Scientist: The target is a GUN4-like domain-containing protein from Cyanophyceae.

Target sequence: MLASHQIARDEDEDYTDLKHLLATHQWQAADRATAYLLLQGAQRELEGWLRPEDIARISIHHLTTLDRLWLEFSGDRFGFSVQKQIWHETEENYTQFGDRIGWRQDDSWLNYSDLTFGLQANLGHLPALPLPVPLGKERVFSFVLGKWRIALLSRQDLPHLC

Starting binder: MTLDEIREEIEELKERLEEGDDVEELIEEAYDLYQEVAKEMQDYGIDEAFADDEEYKKAEKVFEKLWEYAKELAKLYKELEELRQ

Predicted structure:
Amino acid sequence: MLASHQIARDEDEDYTDLKHLLATHQWQAADRATAYLLLQGAQRELEGWLRPEDIARISIHHLTTLDRLWLEFSGDRFGFSVQKQIWHETEENYTQFGDRIGWRQDDSWLNYSDLTFGLQANLGHLPALPLPVPLGKERVFSFVLGKWRIALLSRQDLPHLC
Amino acid sequence: MTLDEIREEIEELKERLEEGDDVEELIEEAYDLYQEVAKEMQDYGIDEAFADDEEYKKAEKVFEKLWEYAKELAKLYKELEELRQ
């Protein structure tokens, strides 16, 4: 009883909605879809939020697929690898990272609703990965709880742009 | 609001439901409490990424409790919506 060869095709099907959203420039919806896919990859969709240790359970194939999609449809402006390069350039200082990618303004972290959902945003601005709220219509959840984000940026097997 | 205060309000809503209080009022109050919990989670999450490991673990535990309460309130809200129908 082995169906391991079927899993890869199912993963490709799982990205269809995200690809469509990115291709049609629905950046905010694409960001939300990406956050949900990350929860699925960490097997935390029932919990709805991530811990640093949950990041290790996400396959590199899943992460690189998400990154490739964001790079492709943003003209290399958005994606994990863009963010990881900036993380290196800011010497792994999360406040400087936030300033560089535009998650901070006037020495404060922005609310998710105040982000820029378009190509005019700073390099690396997206994906921001908002966590879905239990009732499904609340987006006031802060995305700046950054320990799991730092764990993602720090994955050794996640490439960065040079 | 403190975690204890939130817990107490959730229990009060459940008791009022068992007592047959007005479902429309309970829906509104459950949603309002959910919004307070959601606001607390947003504020609490800001800047914890910069805390040392001990402070982060304290913040993570508080956040986990707030998230549990948000899920409990969402479940209660959905039960109330079904009763209204």

Colleague: The structures and effects on binding discussed here are all computational predictions, and none is measured.

Scientist: What does Q42F/Y56L do to the binder?

Colleague: It is predicted to be very harmful. In the starting baseline, Gln42 hydrogen-bonds to the target's Asn111 and touches Phe141, while Tyr56 lies against target Pro52 and Lys147. Phenylalanine cannot make that bond and leucine offers less surface, but the model cannot place this design reliably, so either explanation is an inference.

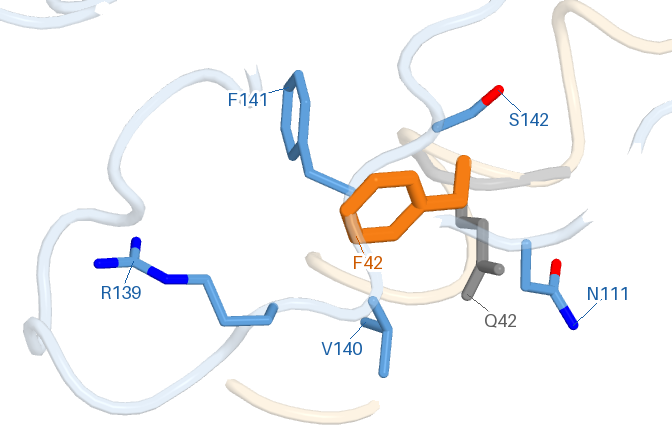
Q42F overlaid on the baseline pose near target Asn111 and Phe141, with the old side chain gray, the new one orange and target residues blue. Here and below, any dashes link polar atoms that lie close in one sampled model; the text follows the consensus of the predictions, so the two can differ.

Scientist: How about E60K/E64D?

Colleague: Predicted affinity falls sharply. Both binder glutamates rest against the target's Trp49, and Glu60 also meets Arg51. Lysine could relieve repulsion from target Glu53 but brings positive charge near Arg51, and aspartate may be too short to cover Trp49. The new pose is too uncertain to tell.

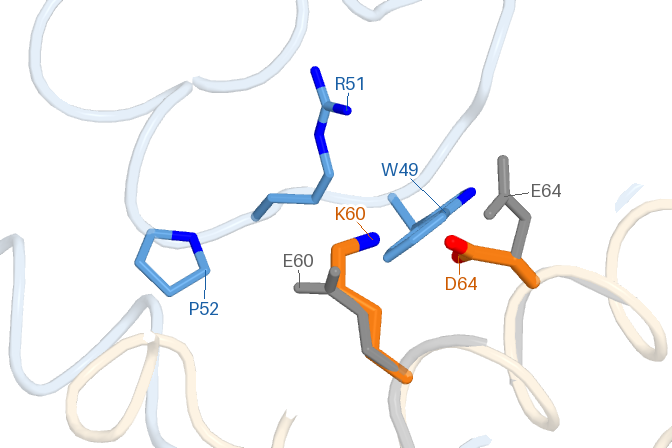
E60K/E64D overlaid on the baseline pose beside target Trp49, Arg51 and Pro52.

Scientist: And Y31H/Q35R/G45M?

Colleague: That design ranks worse. The smaller His31 only grazes target Leu135, where tyrosine sat firmly, and Arg35 loses glutamine's hydrogen bond to target Glu138. Met45 gains contact with target Val144, but the binder's Glu48, Ala49 and Tyr77 each lose a contact, so the gain apparently falls short.

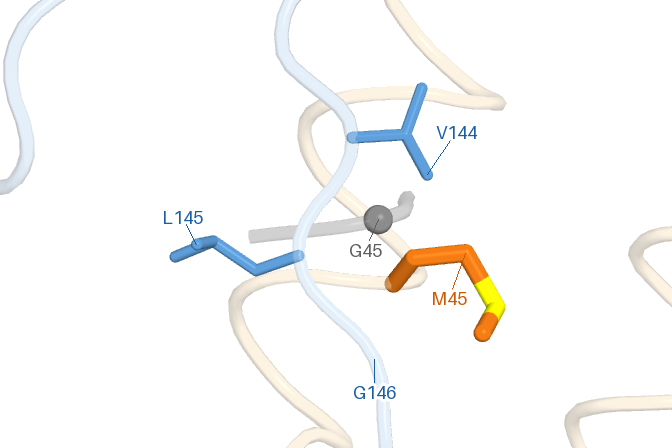
G45M near target Val144, Leu145 and Gly146.

Scientist: What happens with Y34F/F50L?

Colleague: It is predicted to bind more weakly. Phe34 keeps tyrosine's contacts with target Pro134 and Leu135 and adds Val133. Leu50, however, has no consistent partner, whereas phenylalanine leaned on target Tyr94. Losing that aromatic contact is the likelier cost.

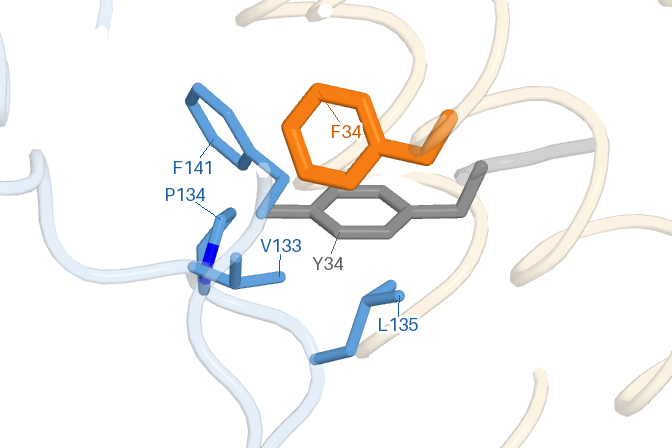
Y34F near target Val133, Pro134 and Leu135, with the baseline binder overlaid on the new pose.

Scientist: What about Q35Y/F50Y/E64L?

Colleague: By the model, it is far less likely to bind, and its placement is unreliable. The mutations replace the binder's hydrogen-bonding partner for target Glu138, add a hydroxyl to the ring beside Tyr94, and put a branched side chain against Trp49. Any of these could be responsible.

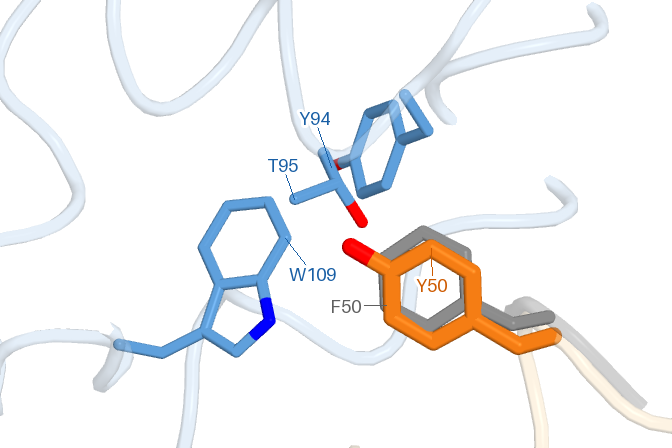
F50Y overlaid on the baseline pose near target Tyr94, Thr95 and Trp109.

Scientist: How does A74S/K78N fare?

Colleague: Predicted affinity rises greatly, making this the new baseline. Ser74, in the binder's third helix, keeps alanine's contacts with target Pro134 and Leu135 and adds hydrogen bonds to the backbone of Leu135 and Gly136. Asn78 settles against target Gly136 and Lys137, where lysine only brushed Pro134. Binder Tyr34 also gains bonds to the target backbone. Compact polar residues seem to suit this exposed backbone, though the two mutations' effects cannot be separated.

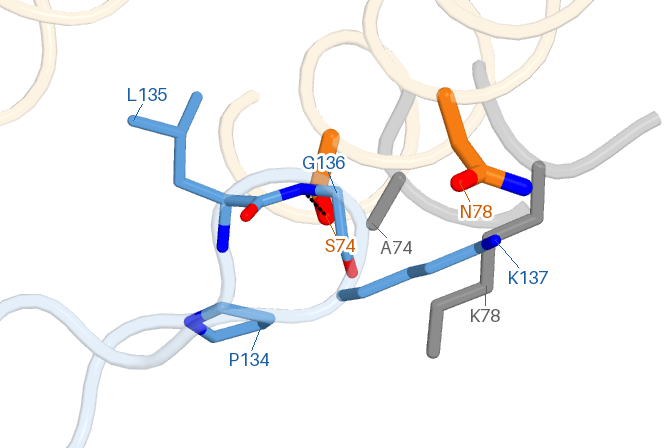
A74S/K78N beside target Pro134, Leu135, Gly136 and Lys137.

Scientist: What is the effect of M41Q/E48D?

Colleague: It ranks far worse, with no dependable pose. In the baseline, Met41 contacts target Val133 and Glu48 hydrogen-bonds to the backbone of target Lys147. A polar glutamine probably suits the hydrophobic valine poorly, and the shorter aspartate may not reach that backbone.

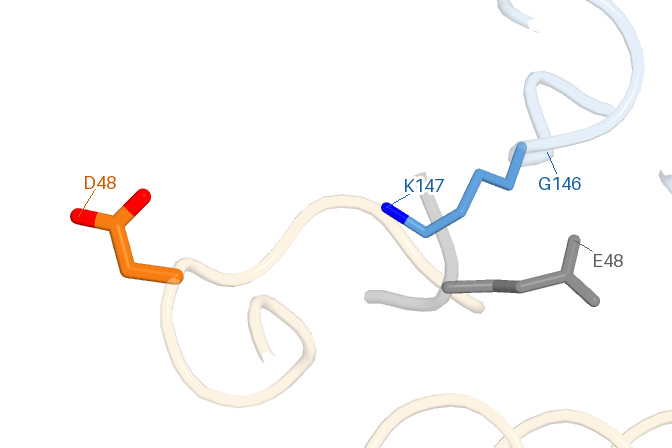
E48D overlaid on the baseline pose near target Gly146 and Lys147.

Scientist: And Y34F/E48M/A51R?

Colleague: This design is predicted to bind more tightly and becomes the baseline. Phe34 gives up tyrosine's hydrogen bonds but stays against target Val133, Leu135 and Val140. Met48 loses the bond to target Lys147, so that bond appears dispensable. Arg51, in a binder loop, bonds to Lys147 through its backbone just as alanine did. Binder Lys57 gains a salt bridge with target Glu53, but the contacts do not clearly explain the improvement.

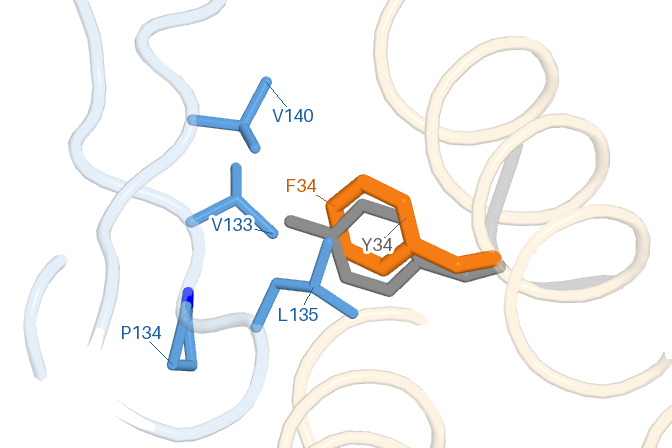
Y34F beside target Val133, Pro134, Leu135 and Val140.

Scientist: What does the model make of D52Q/N78Y?

Colleague: The pair is predicted to be very harmful. Neutral glutamine cannot keep binder Asp52's salt bridge with target Lys147, and tyrosine may be too bulky where Asn78 meets target Gly136 and Lys137. Neither idea can be checked, because the pose is uncertain.

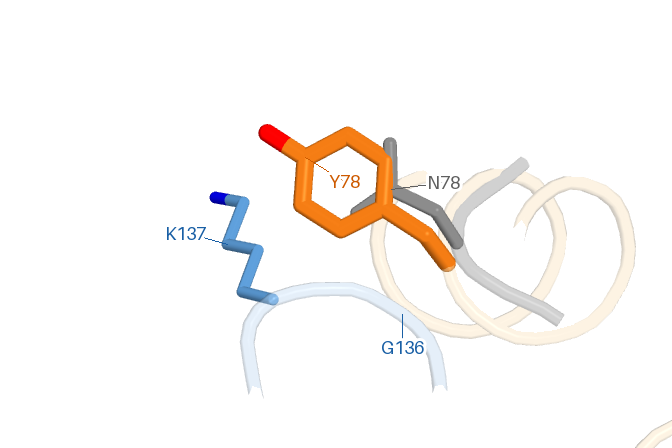
N78Y overlaid on the baseline pose near target Gly136 and Lys137.

Scientist: How about F34Y/E64Q?

Colleague: It is predicted to be harmless, ranking about level, so the baseline stays. Tyr34 regains hydrogen bonds to the backbone of target Val133 and Pro134, while binder Lys57 loses its salt bridge. Gln64 rests on target Trp49 as glutamate did. This suggests that either ring serves at 34, and that length matters more than charge at 64.

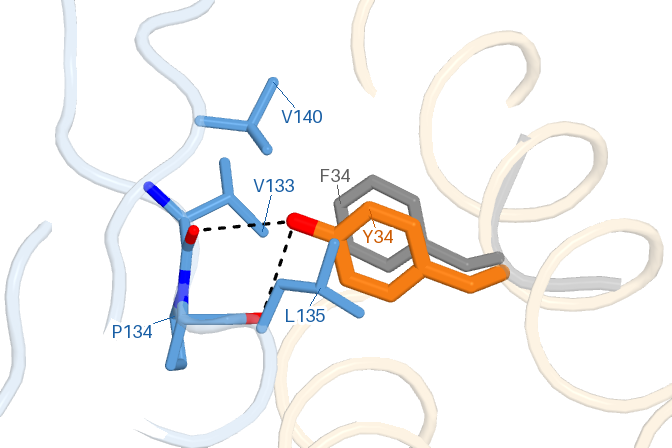
F34Y beside target Val133, Pro134, Leu135 and Val140.

Scientist: What comes of R51E/F63Y?

Colleague: Predicted affinity drops steeply. Glu51 keeps the backbone bond to target Lys147, and Tyr63 still contacts target Trp49 and Val144. Elsewhere, binder Ala49 loses target Leu145, and the Lys57 salt bridge goes. These changes hardly explain so large a fall, though burying a hydroxyl among hydrophobic residues or reversing the loop residue's charge could be costly.

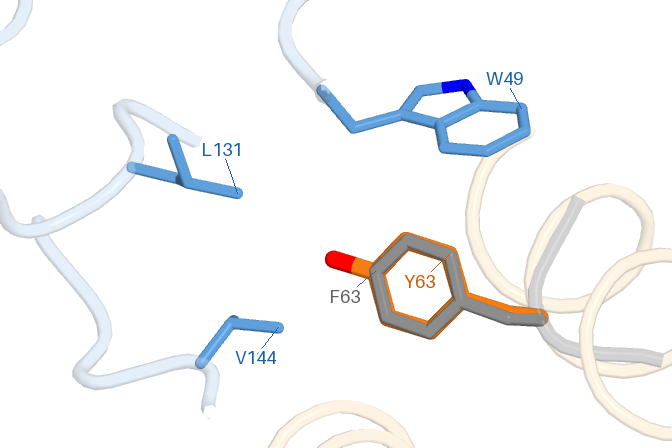
F63Y near target Trp49, Leu131 and Val144.

Scientist: And K57Q/A70G/S74V?

Colleague: That design ranks much worse. Val74 still touches target Pro134 and Leu135 but loses serine's hydrogen bonds to Leu135 and Gly136. Gln57 forfeits the salt bridge with target Glu53, and Gly70 loses alanine's light contact with Val133 and Pro134 and may loosen the helix. The serine is a stronger suspect than the bridge, which F34Y/E64Q lost without apparent cost.

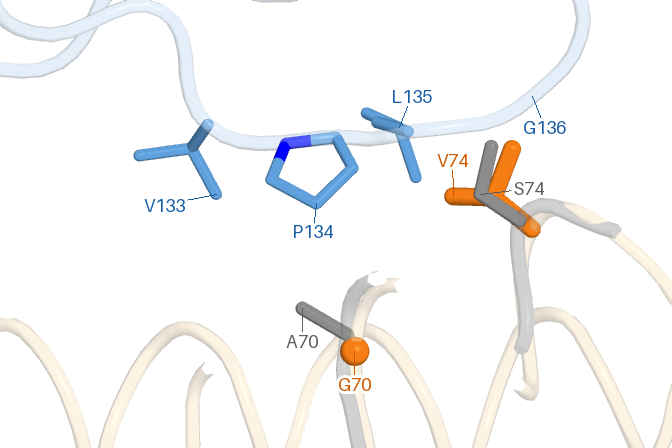
A70G/S74V near target Val133, Pro134, Leu135 and Gly136.

Scientist: What about E60P/E64L?

Colleague: The model finds it far less likely to bind and settles on no clear pose. Both binder glutamates lying against target Trp49 are replaced. Proline lacks a backbone amide hydrogen and probably distorts the third helix, and leucine may fit less well than a long polar side chain.

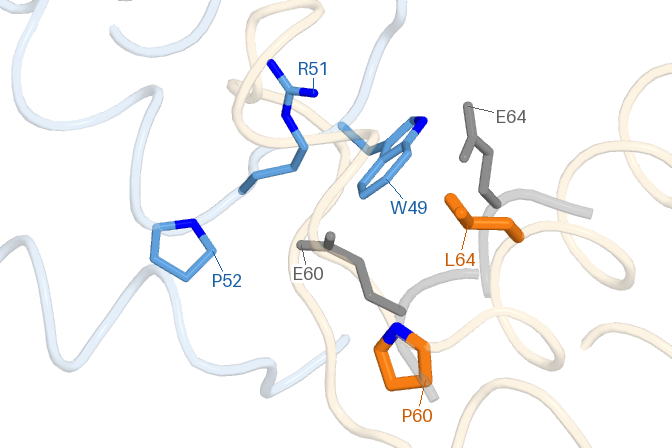
E60P/E64L overlaid on the baseline pose beside target Trp49, Arg51 and Pro52.

Scientist: How does A38L/M41L do?

Colleague: It is predicted to be helpful and takes over as the baseline. Ala38, in the binder's second helix, had no consistent target contact, but leucine reaches target Val133 and Val140. Leu41 keeps methionine's contact with Val133. Better filling of this hydrophobic patch plausibly explains the gain, which comes even as binder Lys57 loses its salt bridge.

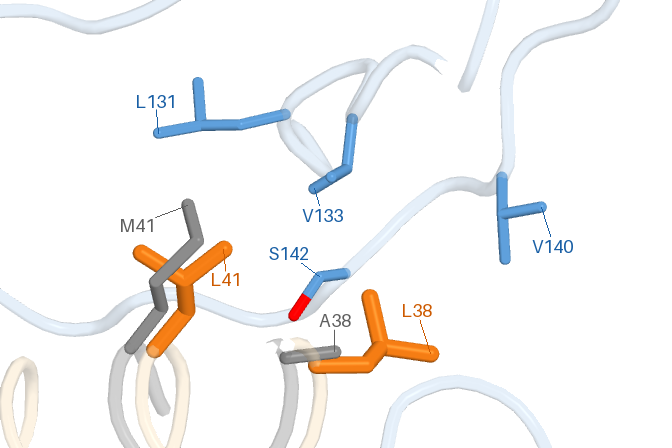
A38L/M41L near target Leu131, Val133, Val140 and Ser142.

Scientist: And F34I/L38F?

Colleague: Predicted affinity falls. Ile34 keeps target Leu135 but loses the ring's contacts with Val133 and Val140, while Phe38 touches the same valines as leucine. Despite some new contacts elsewhere, binder Ser74 loses its backbone-to-backbone bond with target Gly136, and Tyr77 leaves Leu135. Moving the ring one helical turn seems to disturb the fit.

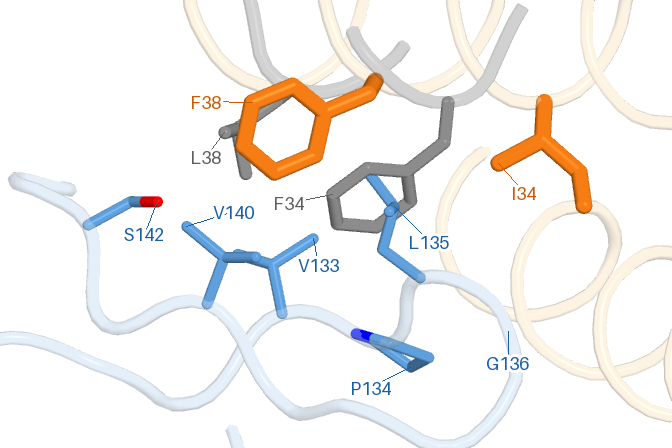
F34I/L38F near target Val133, Leu135, Gly136 and Val140.

Scientist: What does L38I/G45K do?

Colleague: It is predicted to bind far more weakly, and no reliable pose emerges. Isoleucine branches closer to the backbone and may fit target Val133 and Val140 less well than leucine. Binder Gly45 makes a backbone hydrogen bond with target Gly146, a close approach that lysine could obstruct.

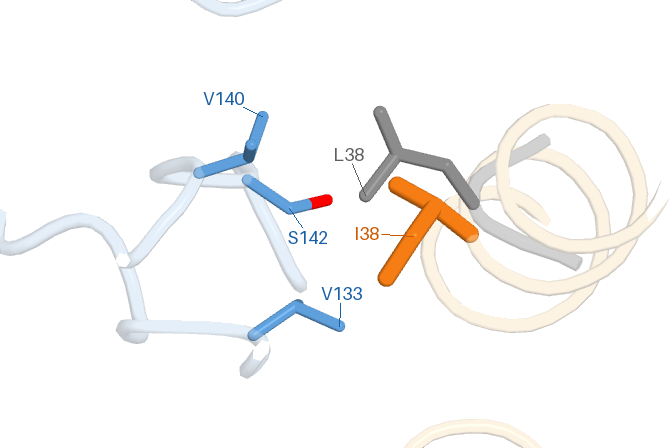
L38I overlaid on the baseline pose near target Val133, Val140 and Ser142.

Scientist: Which design is best overall?

Colleague: The one carrying Y34F/A38L/M41L/E48M/A51R/A74S/K78N. It ranks far better than the start, and its interface is predicted with confidence.

Final binder: MTLDEIREEIEELKERLEEGDDVEELIEEAYDLFQEVLKELQDYGIDMAFRDDEEYKKAEKVFEKLWEYAKELSKLYNELEELRQ

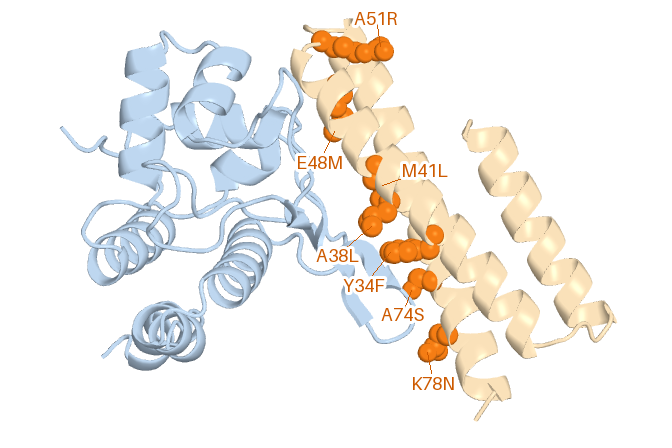
The whole final complex, with the target pale blue, the binder pale orange and side chains that differ from the start as orange spheres.

Scientist: So what does this target want from a binder?

Colleague: The predictions favor hydrophobic cover for the target's Val133, Leu135 and Val140, supplied by an aromatic ring at binder position 34, leucines at 38 and 41, and Tyr31 and Tyr77. Next to that, they favor compact polar residues, with Ser74 bonding to the backbone of target Leu135 and Gly136 and Asn78 lying alongside.

Target Trp49 is covered by binder Phe63, Trp67 and long polar side chains at 60 and 64, although Trp67 is never varied. The binder's Phe50 meets target Tyr94 and Trp109, Gln42 bonds to Asn111, Gly45 lies close to Gly146, and Asp52 and Tyr56 engage Lys147.

The predictions disfavor losing the rings at binder positions 34, 50 or 56, removing the hydroxyl at 74 or adding one at 63, putting bulk at 45 or 78, and placing a polar residue at 41 or proline in the third helix. These mutations all come in combinations, so each individual preference remains an inference.